# Fitting an antibody to a charged face of an ATP-cone protein

This site mixes lysines and arginines with aromatic and aliphatic side chains, so a binder must accommodate both charge and grease on one largely helical surface. The target is an ATP-cone domain-containing protein from the Microgenomates group, and the binder is an antibody Fv. All structures and changes in binding come from computation, not experiment.

Target sequence: MKLWYDIEAMELMIRKRNGNLEPYDAEKIVRVTTAAGLRPIDASELAEKVTRWIELQAKKNPQVTSIQIRDKVFKELEKVNKYASGLYAWYQNLKDKKYTARD

Starting antibody: VH: QVQLQQSGAEVKKPGESLKISCKGSGYSFTLHPIGWVRQMPGKGLEWMGIIDPDESSSRYSPSFQGQVTISADKSISTAYMQWSSLKASDTAMYYCARDGELDEDDDFGDNLFAFDIWGQGTMVTVSS VL: DIQMTQSPSTLSASVGDRVTITCRASQSIGNELAWYQQKPGKAPKLLIYQAYTLQSGVPSRFSGSESGTEFTLTISSLQPDDFATYYCQQILKLPLTFGQGTKLEIK

Modelled complex:
Amino acid sequence: MKLWYDIEAMELMIRKRNGNLEPYDAEKIVRVTTAAGLRPIDASELAEKVTRWIELQAKKNPQVTSIQIRDKVFKELEKVNKYASGLYAWYQNLKDKKYTARD
Amino acid sequence: QVQLQQSGAEVKKPGESLKISCKGSGYSFTLHPIGWVRQMPGKGLEWMGIIDPDESSSRYSPSFQGQVTISADKSISTAYMQWSSLKASDTAMYYCARDGELDEDDDFGDNLFAFDIWGQGTMVTVSS
Amino acid sequence: DIQMTQSPSTLSASVGDRVTITCRASQSIGNELAWYQQKPGKAPKLLIYQAYTLQSGVPSRFSGSESGTEFTLTISSLQPDDFATYYCQQILKLPLTFGQGTKLEIK
Repeated sequence: MKLWYDIEAMELMIRKRNGNLEPYDAEKIVRVTTAAGLRPIDASELAEKVTRWIELQAKKNPQVTSIQIRDKVFKELEKVNKYASGLYAWYQNLKDKKYTARD
Repeated sequence: QVQLQQSGAEVKKPGESLKISCKGSGYSFTLHPIGWVRQMPGKGLEWMGIIDPDESSSRYSPSFQGQVTISADKSISTAYMQWSSLKASDTAMYYCARDGELDEDDDFGDNLFAFDIWGQGTMVTVSS
Repeated sequence: DIQMTQSPSTLSASVGDRVTITCRASQSIGNELAWYQQKPGKAPKLLIYQAYTLQSGVPSRFSGSESGTEFTLTISSLQPDDFATYYCQQILKLPLTFGQGTKLEIK
């Protein structure tokens, strides 16, 4: 089994807050969790866990949301690194304000 | 126009306290982090820390943690840097800079943009 | 922490030259890199963000590129206004870090 093409998960569609769909991109998770303080290898491992979770969710409910992914990433960070979960939350709060102030 | 206006140059003695300011105008102050950057005479740029001015929550470079206090008063769109006891080695130019606009359609991804607007700088001179 | 190593420290060039400044990250940062220009006595000015993208108002003679952890700022035809000090900065991870700078001087 060639697992390196399992990133065909980019075919998974994620519903954004604005209602639009976009392909799932696991590299965003690696990037934001590295920014939160994880080593790149740990960030990749966390991203793999979230990807498998998304694949399972998509089988039950085909419309996985960006907010569900954000919340799953936070929960996984809390388990492994409280500092990283705190900094991640700090970053996500900045983004949330942007959306509430768009108008 | 989007601007960051910094307080004027300071001449201080070692041991004195100092609070310098950075006032934002022309944009929604609470939606953009403010970073602080030191430049010692003839030297490069050093990131000191960053603040979310809406919640007054700061993150510091390890090199500056405990050396300065970064704060903000969102009611007057102003960020501050403060020393409780200046040293001669604090002699430098201090810039504030705004973190710019991220892609508004990116719910999840990049966390910071780049410093797209800079204050004019505050020269701090600390000498006997 | 992510170190940014910039080269050269000083570069002498003439008007019309093509110049290249390099910045290397100590670990992968994706495209999370900015380039700044600073003239004596002035605040830095953002030139390029996300490794490739020109900030509004920046002349098209400036360009950015990336190969792995190595980033390059190129000025295709140097103008008198371009003599300045240039800094790269990684923006992926706190603490944010700058390269040590490259002073571009008139030959």

Numbering runs sequentially along each chain. Antibody residues are labelled VH or VL; unlabelled residues belong to the target. Each candidate is compared with the parent sequence, the best design so far.

## 1. VH Leu31→Trp and VH Arg59→Val

Predicted affinity falls sharply. In the parent sequence, VH Leu31 rests against Lys97 and Ala101, and VH Arg59 against Leu87 and Trp90. The candidate yields no reliable bound structure, so the loss cannot be traced to particular contacts.

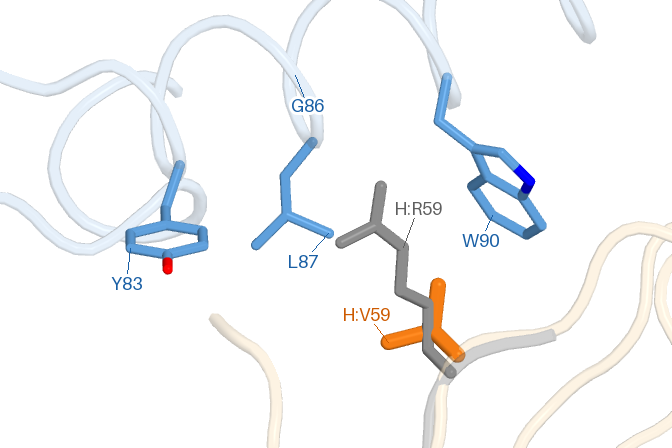
VH Arg59→Val near Leu87 and Trp90, with the old side chain gray, the new one orange and target residues blue. Here and below, any dashes link polar atoms that lie close in one sampled model; some don't hold up in repeat predictions, and the text doesn't count them.

## 2. VH Asp52→Ser and VH Arg59→Tyr

The modelled interaction gets much weaker. VH Ser52 still touches Trp90 but gives up the aspartate's contact with Leu94 and salt bridge to Lys97. VH Tyr59 leaves Leu87 and Trp90 for Tyr83. Losing the charge pair is a plausible cause, though either mutation could contribute.

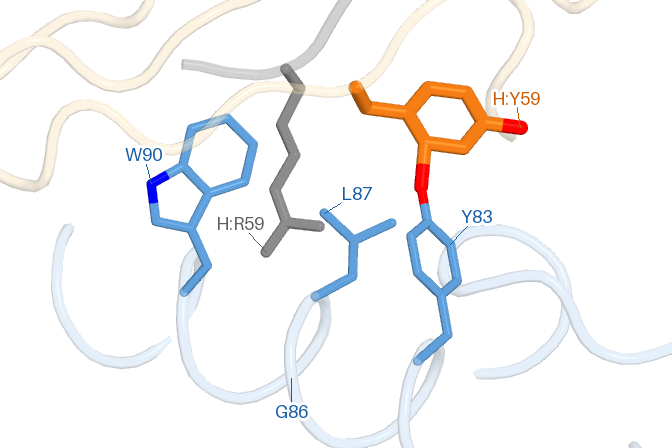
VH Arg59→Tyr with Tyr83, Leu87 and Trp90.

## 3. VH Asn111→Asp and VL Lys93→Arg

This pair is expected to hurt badly. VL Arg93 adds hydrogen bonds to the backbone of Gly37 and Leu38, but VH Asp111 loses the asparagine's packing on Tyr91, and the VH Asp105 salt bridge to Arg102 disappears. A carboxylate may be poorly suited to lying against that ring.

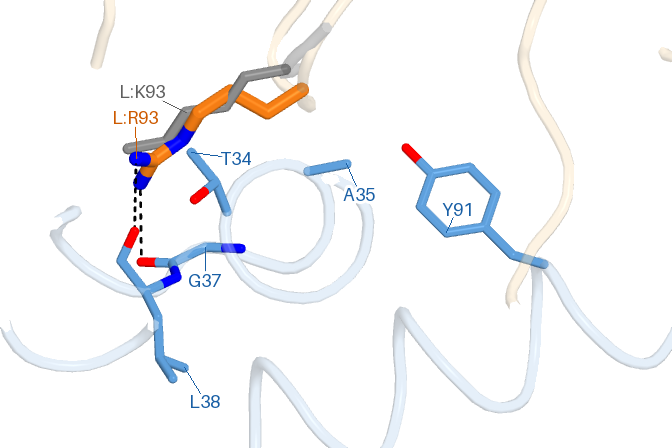
VL Lys93→Arg beside Thr34, Ala35, Gly37 and Leu38.

## 4. VH Asp54→Ala, VH Asp106→Asn and VL Gln27→Leu

Predicted affinity is lower. The VH mutations remove salt bridges from position 54 to Lys97 and from position 106 to Lys28, while VL position 27 had little contact to lose. Neutralizing acids probably costs something on so basic a surface.

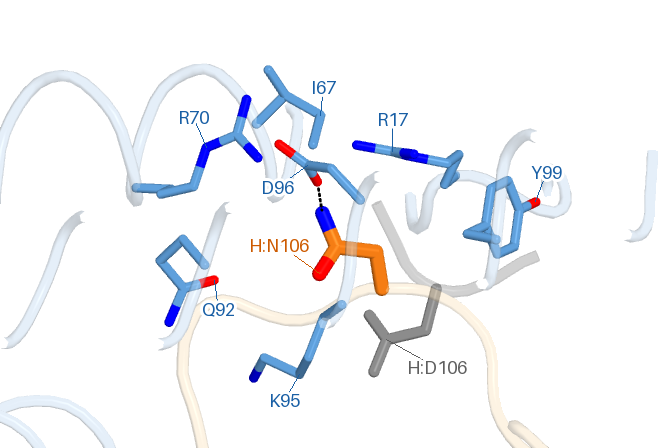
VH Asp106→Asn near Arg17, Lys95 and Tyr99, with the old binder laid onto the new pose.

## 5. VH Glu104→Leu, VL Leu92→Met and VL Lys93→Leu

Predicted affinity falls steeply. Originally VH Glu104 pairs with Arg102, VL Leu92 touches Arg31, and VL Lys93 lies over Ala35 and Gly37. Leucine cannot replace that salt bridge, but with no trustworthy model of the complex, the cause stays open.

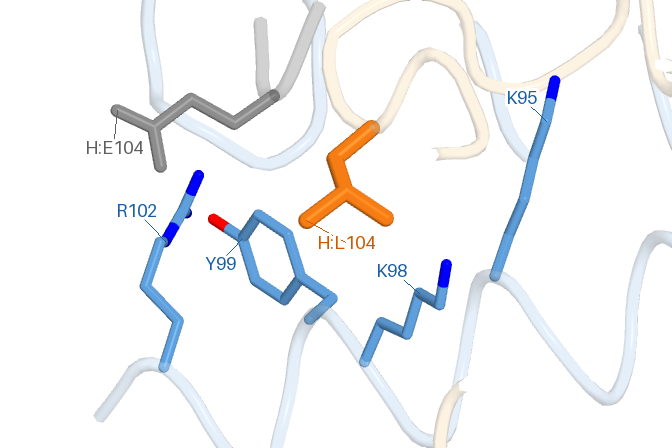
VH Glu104→Leu with Lys98 and Arg102.

## 6. VH Gly109→Phe and VL Gly30→Tyr

The modelled interaction gets stronger, and this becomes the parent sequence. VH Phe109 trades the glycine's backbone hydrogen bond to Lys95 for packing on Lys28. VL Tyr30, where glycine made no lasting contact, hydrogen-bonds to Glu27 and lies against Glu27 and Arg31; VL Asn31 now bonds to Arg31 too. Both rings seem to exploit the nonpolar stems of charged side chains.

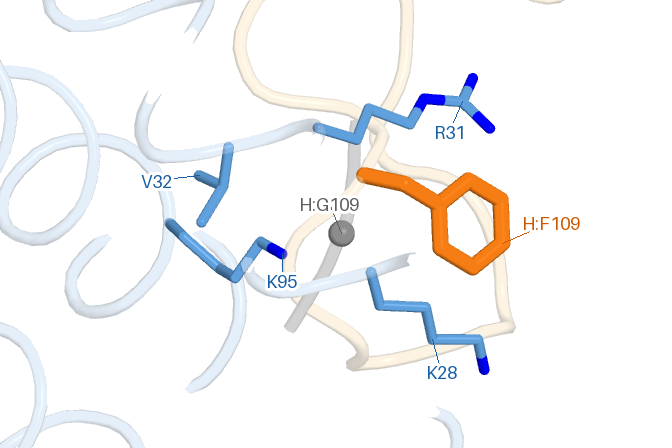
VH Gly109→Phe with Lys28, Arg31, Val32 and Lys95.

## 7. VH His32→Tyr, VH Gly100→Gln and VL Leu92→Tyr

Predicted affinity rises, and all three mutations carry forward. VH Tyr32 settles against Lys98, which histidine only grazed, although VH Gln100 loses the glycine's backbone hydrogen bond there. VL Tyr92 keeps the contact with Ala35 and adds packing and a backbone hydrogen bond at Arg31. The tyrosines are plausible contributors, but neither is tested alone.

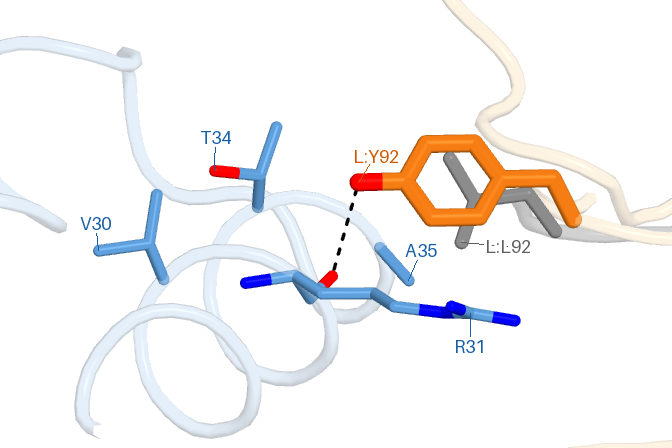
VL Leu92→Tyr against Arg31 and Ala35.

## 8. VH Phe109→Tyr, VH Asn111→Leu and VL Tyr30→Gly

The combination is expected to hurt. VH Leu111 reaches Val32 and Ala35 as well as Tyr91, but VH Tyr109 keeps only Lys28, losing Ile29 and Val32. Restoring VL Gly30 removes that position's contacts with Glu27 and Arg31, and the VL Asn31 hydrogen bond goes too. These losses apparently outweigh the extra packing.

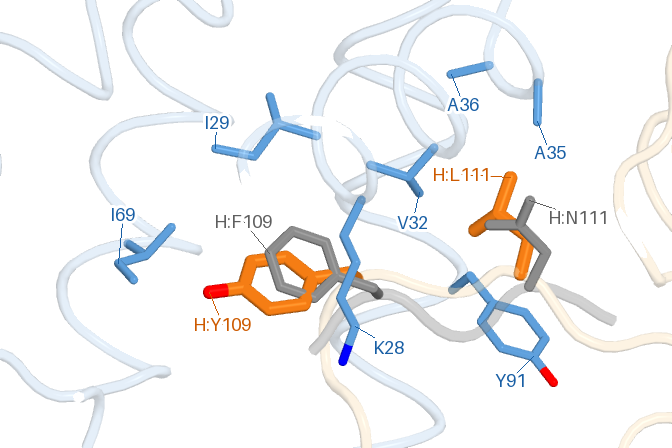
VH Phe109→Tyr and VH Asn111→Leu with Lys28, Val32, Ala35 and Tyr91.

## 9. VH Ser57→Glu and VL Leu94→Val

The modelled interaction gets weaker. VH Glu57 touches Trp90 without the serine's hydrogen bond, and the shorter VL Val94 loses Leu87 and only brushes Tyr91. Both mutations may loosen the fit to this hydrophobic patch, although contacts around Lys16 and Arg17 also rearrange.

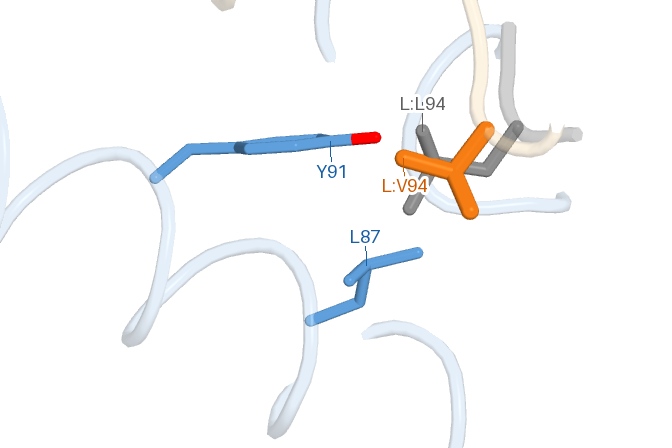
VL Leu94→Val near Leu87 and Tyr91.

## 10. VH Asp52→Ile and VL Tyr92→Ala

Predicted affinity is far lower. VH Ile52 preserves packing on Trp90 and Leu94 but cannot pair with Lys97, which turns to VH Glu55. VL Ala92 loses Arg31, as do VL Asn31 and VL Glu32. As in candidate 2, a large loss accompanies removal of VH Asp52, again alongside another suspect.

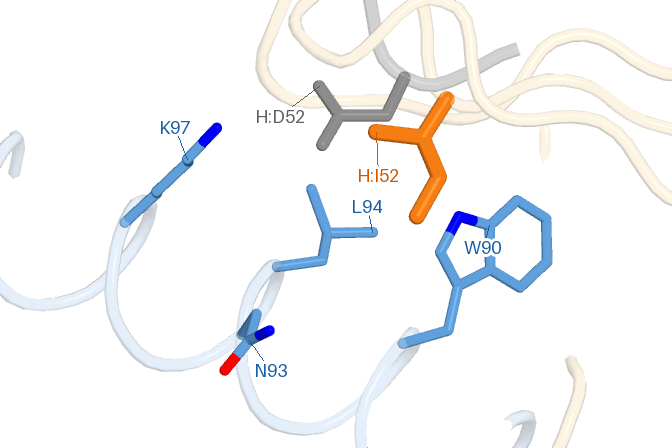
VH Asp52→Ile with Trp90, Leu94 and Lys97.

## 11. VH Leu31→Asp, VH Phe109→Asp and VH Leu112→Val

These mutations are expected to hurt severely. VH Asp31 loses the leucine's packing on Lys97 and Ala101, and VH Asp109 retains Lys28 but abandons Ile29 and Val32. VH position 112 has no persistent contact either way. Neither new acid forms a salt bridge, suggesting that nearby lysines do not make charge a substitute for packing.

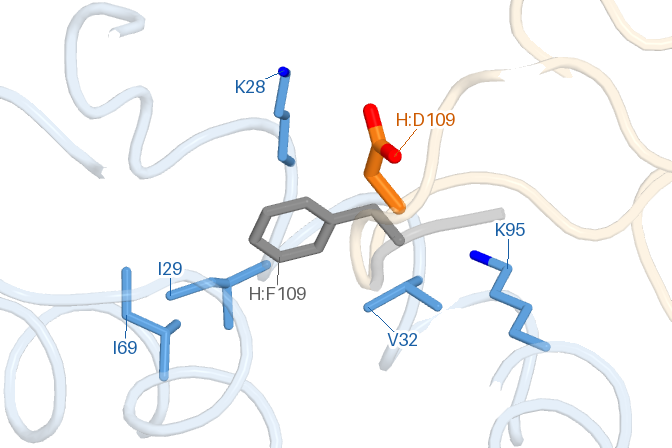
VH Phe109→Asp with Lys28, Ile29 and Val32.

## 12. VH Leu102→Ile and VH Phe109→Tyr

Predicted affinity is essentially unchanged, and the parent sequence stays. VH position 102 remains clear of the target, while VH Tyr109 keeps Lys28 and Val32 but loses Ile29. Either ring seems acceptable, which shifts suspicion in candidate 8 toward its other mutations.

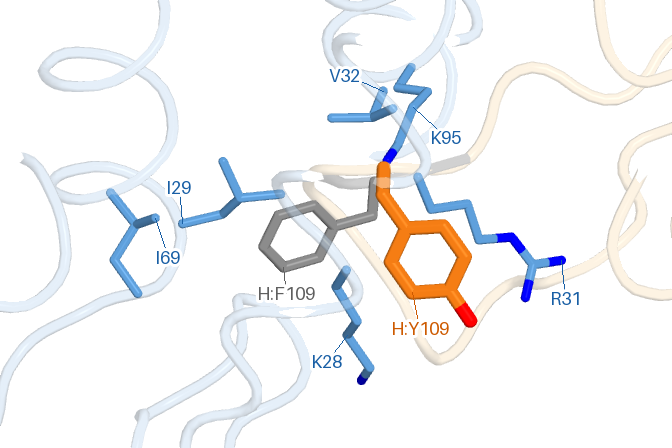
VH Phe109→Tyr with Lys28, Ile29 and Val32.

## 13. VH Pro33→Ala and VH Asp103→Thr

Predicted affinity is higher, giving a new parent sequence. VH Ala33 touches Leu94 just as proline did, and VH Thr103 gains a backbone hydrogen bond to Arg102 where aspartate had no stable contact. Nearby, VH Asp99 pairs with Lys98, VH Gln100 hydrogen-bonds to it, and VH Leu102 meets Tyr99. Some hydrogen bonds are lost elsewhere, but CDR-H3 may now sit better along this helix.

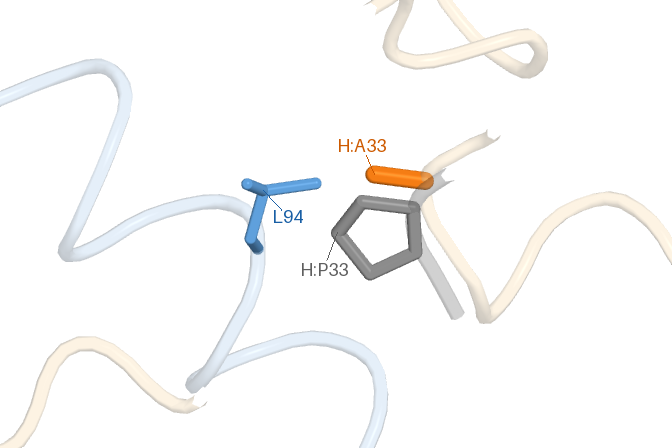
VH Pro33→Ala beside Leu94.

## 14. VH Ser57→Asn and VH Arg59→Leu

The modelled interaction holds about steady, and neither mutation is kept. VH Asn57 still hydrogen-bonds to Trp90, now through the backbone, and VH Leu59 keeps Trp90 while losing Leu87. The arginine's charge therefore looks dispensable, at least in this pairing.

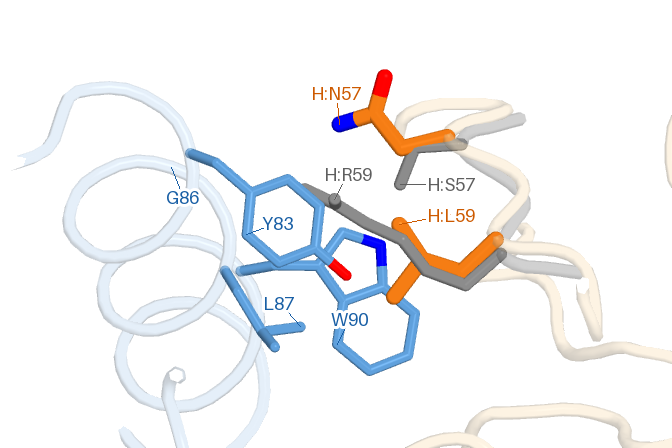
VH Arg59→Leu and VH Ser57→Asn around Leu87 and Trp90.

## 15. VH Phe108→Tyr and VL Leu94→Met

Little change is predicted, so the parent sequence stands. VH Tyr108 keeps Ile69, exchanges Val32 and Arg70 for Lys28 and Ser66, and hydrogen-bonds to the Asp25 backbone. VL Met94 shifts from Tyr91 to Leu87 and Trp90. Salt bridges to Arg17 and Arg31 vanish, and gains and losses seem to cancel.

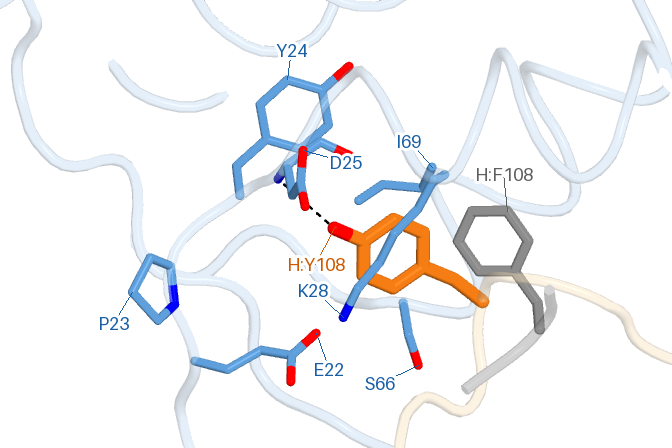
VH Phe108→Tyr among Asp25, Lys28, Ser66 and Ile69.

## 16. VH Leu102→Glu and VH Asn111→Pro

Predicted affinity falls. VH Glu102 gains a salt bridge to Lys95 but loses the leucine's packing on Tyr99, while VH Pro111 still touches Tyr91. The contacts do not clearly explain the drop; proline may constrain the loop unfavorably.

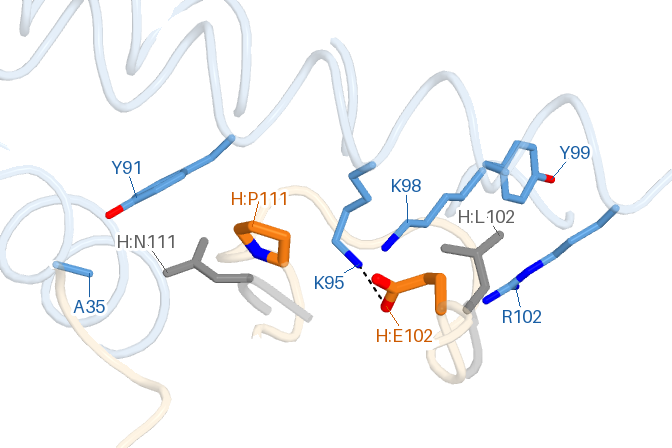
VH Leu102→Glu and VH Asn111→Pro with Tyr91, Lys95 and Tyr99.

## The final design

Candidate 13 is the best overall, with a confidently modelled interface and far higher predicted affinity than the starting antibody. It carries VH His32→Tyr, VH Pro33→Ala, VH Gly100→Gln, VH Asp103→Thr, VH Gly109→Phe, VL Gly30→Tyr and VL Leu92→Tyr.

Final sequence: VH: QVQLQQSGAEVKKPGESLKISCKGSGYSFTLYAIGWVRQMPGKGLEWMGIIDPDESSSRYSPSFQGQVTISADKSISTAYMQWSSLKASDTAMYYCARDQELTEDDDFFDNLFAFDIWGQGTMVTVSS VL: DIQMTQSPSTLSASVGDRVTITCRASQSIYNELAWYQQKPGKAPKLLIYQAYTLQSGVPSRFSGSESGTEFTLTISSLQPDDFATYYCQQIYKLPLTFGQGTKLEIK

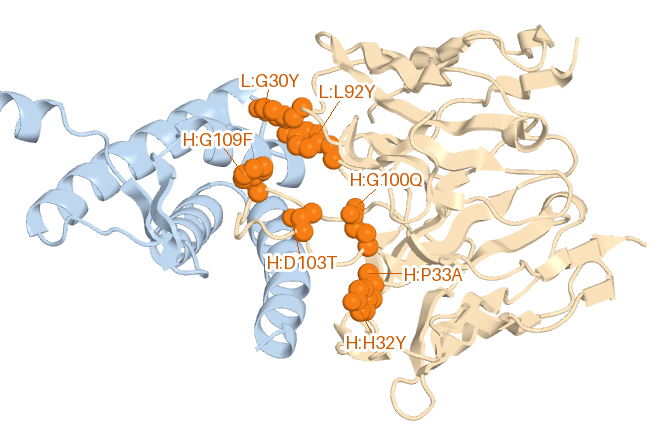
The final complex, with the target pale blue, the antibody pale orange and the changed side chains as orange spheres.

## What this target wants

The predictions favor aromatic side chains laid against long charged residues and their nonpolar neighbors: VH Tyr32 on Lys98, VL Tyr30 and VL Tyr92 around Arg31, and phenylalanine or tyrosine at VH 108 and 109, near Ile69 and Val32. They also favor well-placed acids, with VH Asp52 and VH Asp54 facing Lys97, and the acidic stretch of CDR-H3 reaching Lys16, Arg17 and Lys28. Around Trp90 and Tyr91, they favor a neutral hydrogen-bonding residue at VH 57, leucine or methionine at VL 94, and the original VH Asn111.

The models argue against removing the acids at Lys97, shrinking the VL tyrosines, or putting carboxylates at packing positions such as VH 31, 109 and 111. Because every candidate combines mutations, these preferences remain inferences about individual positions.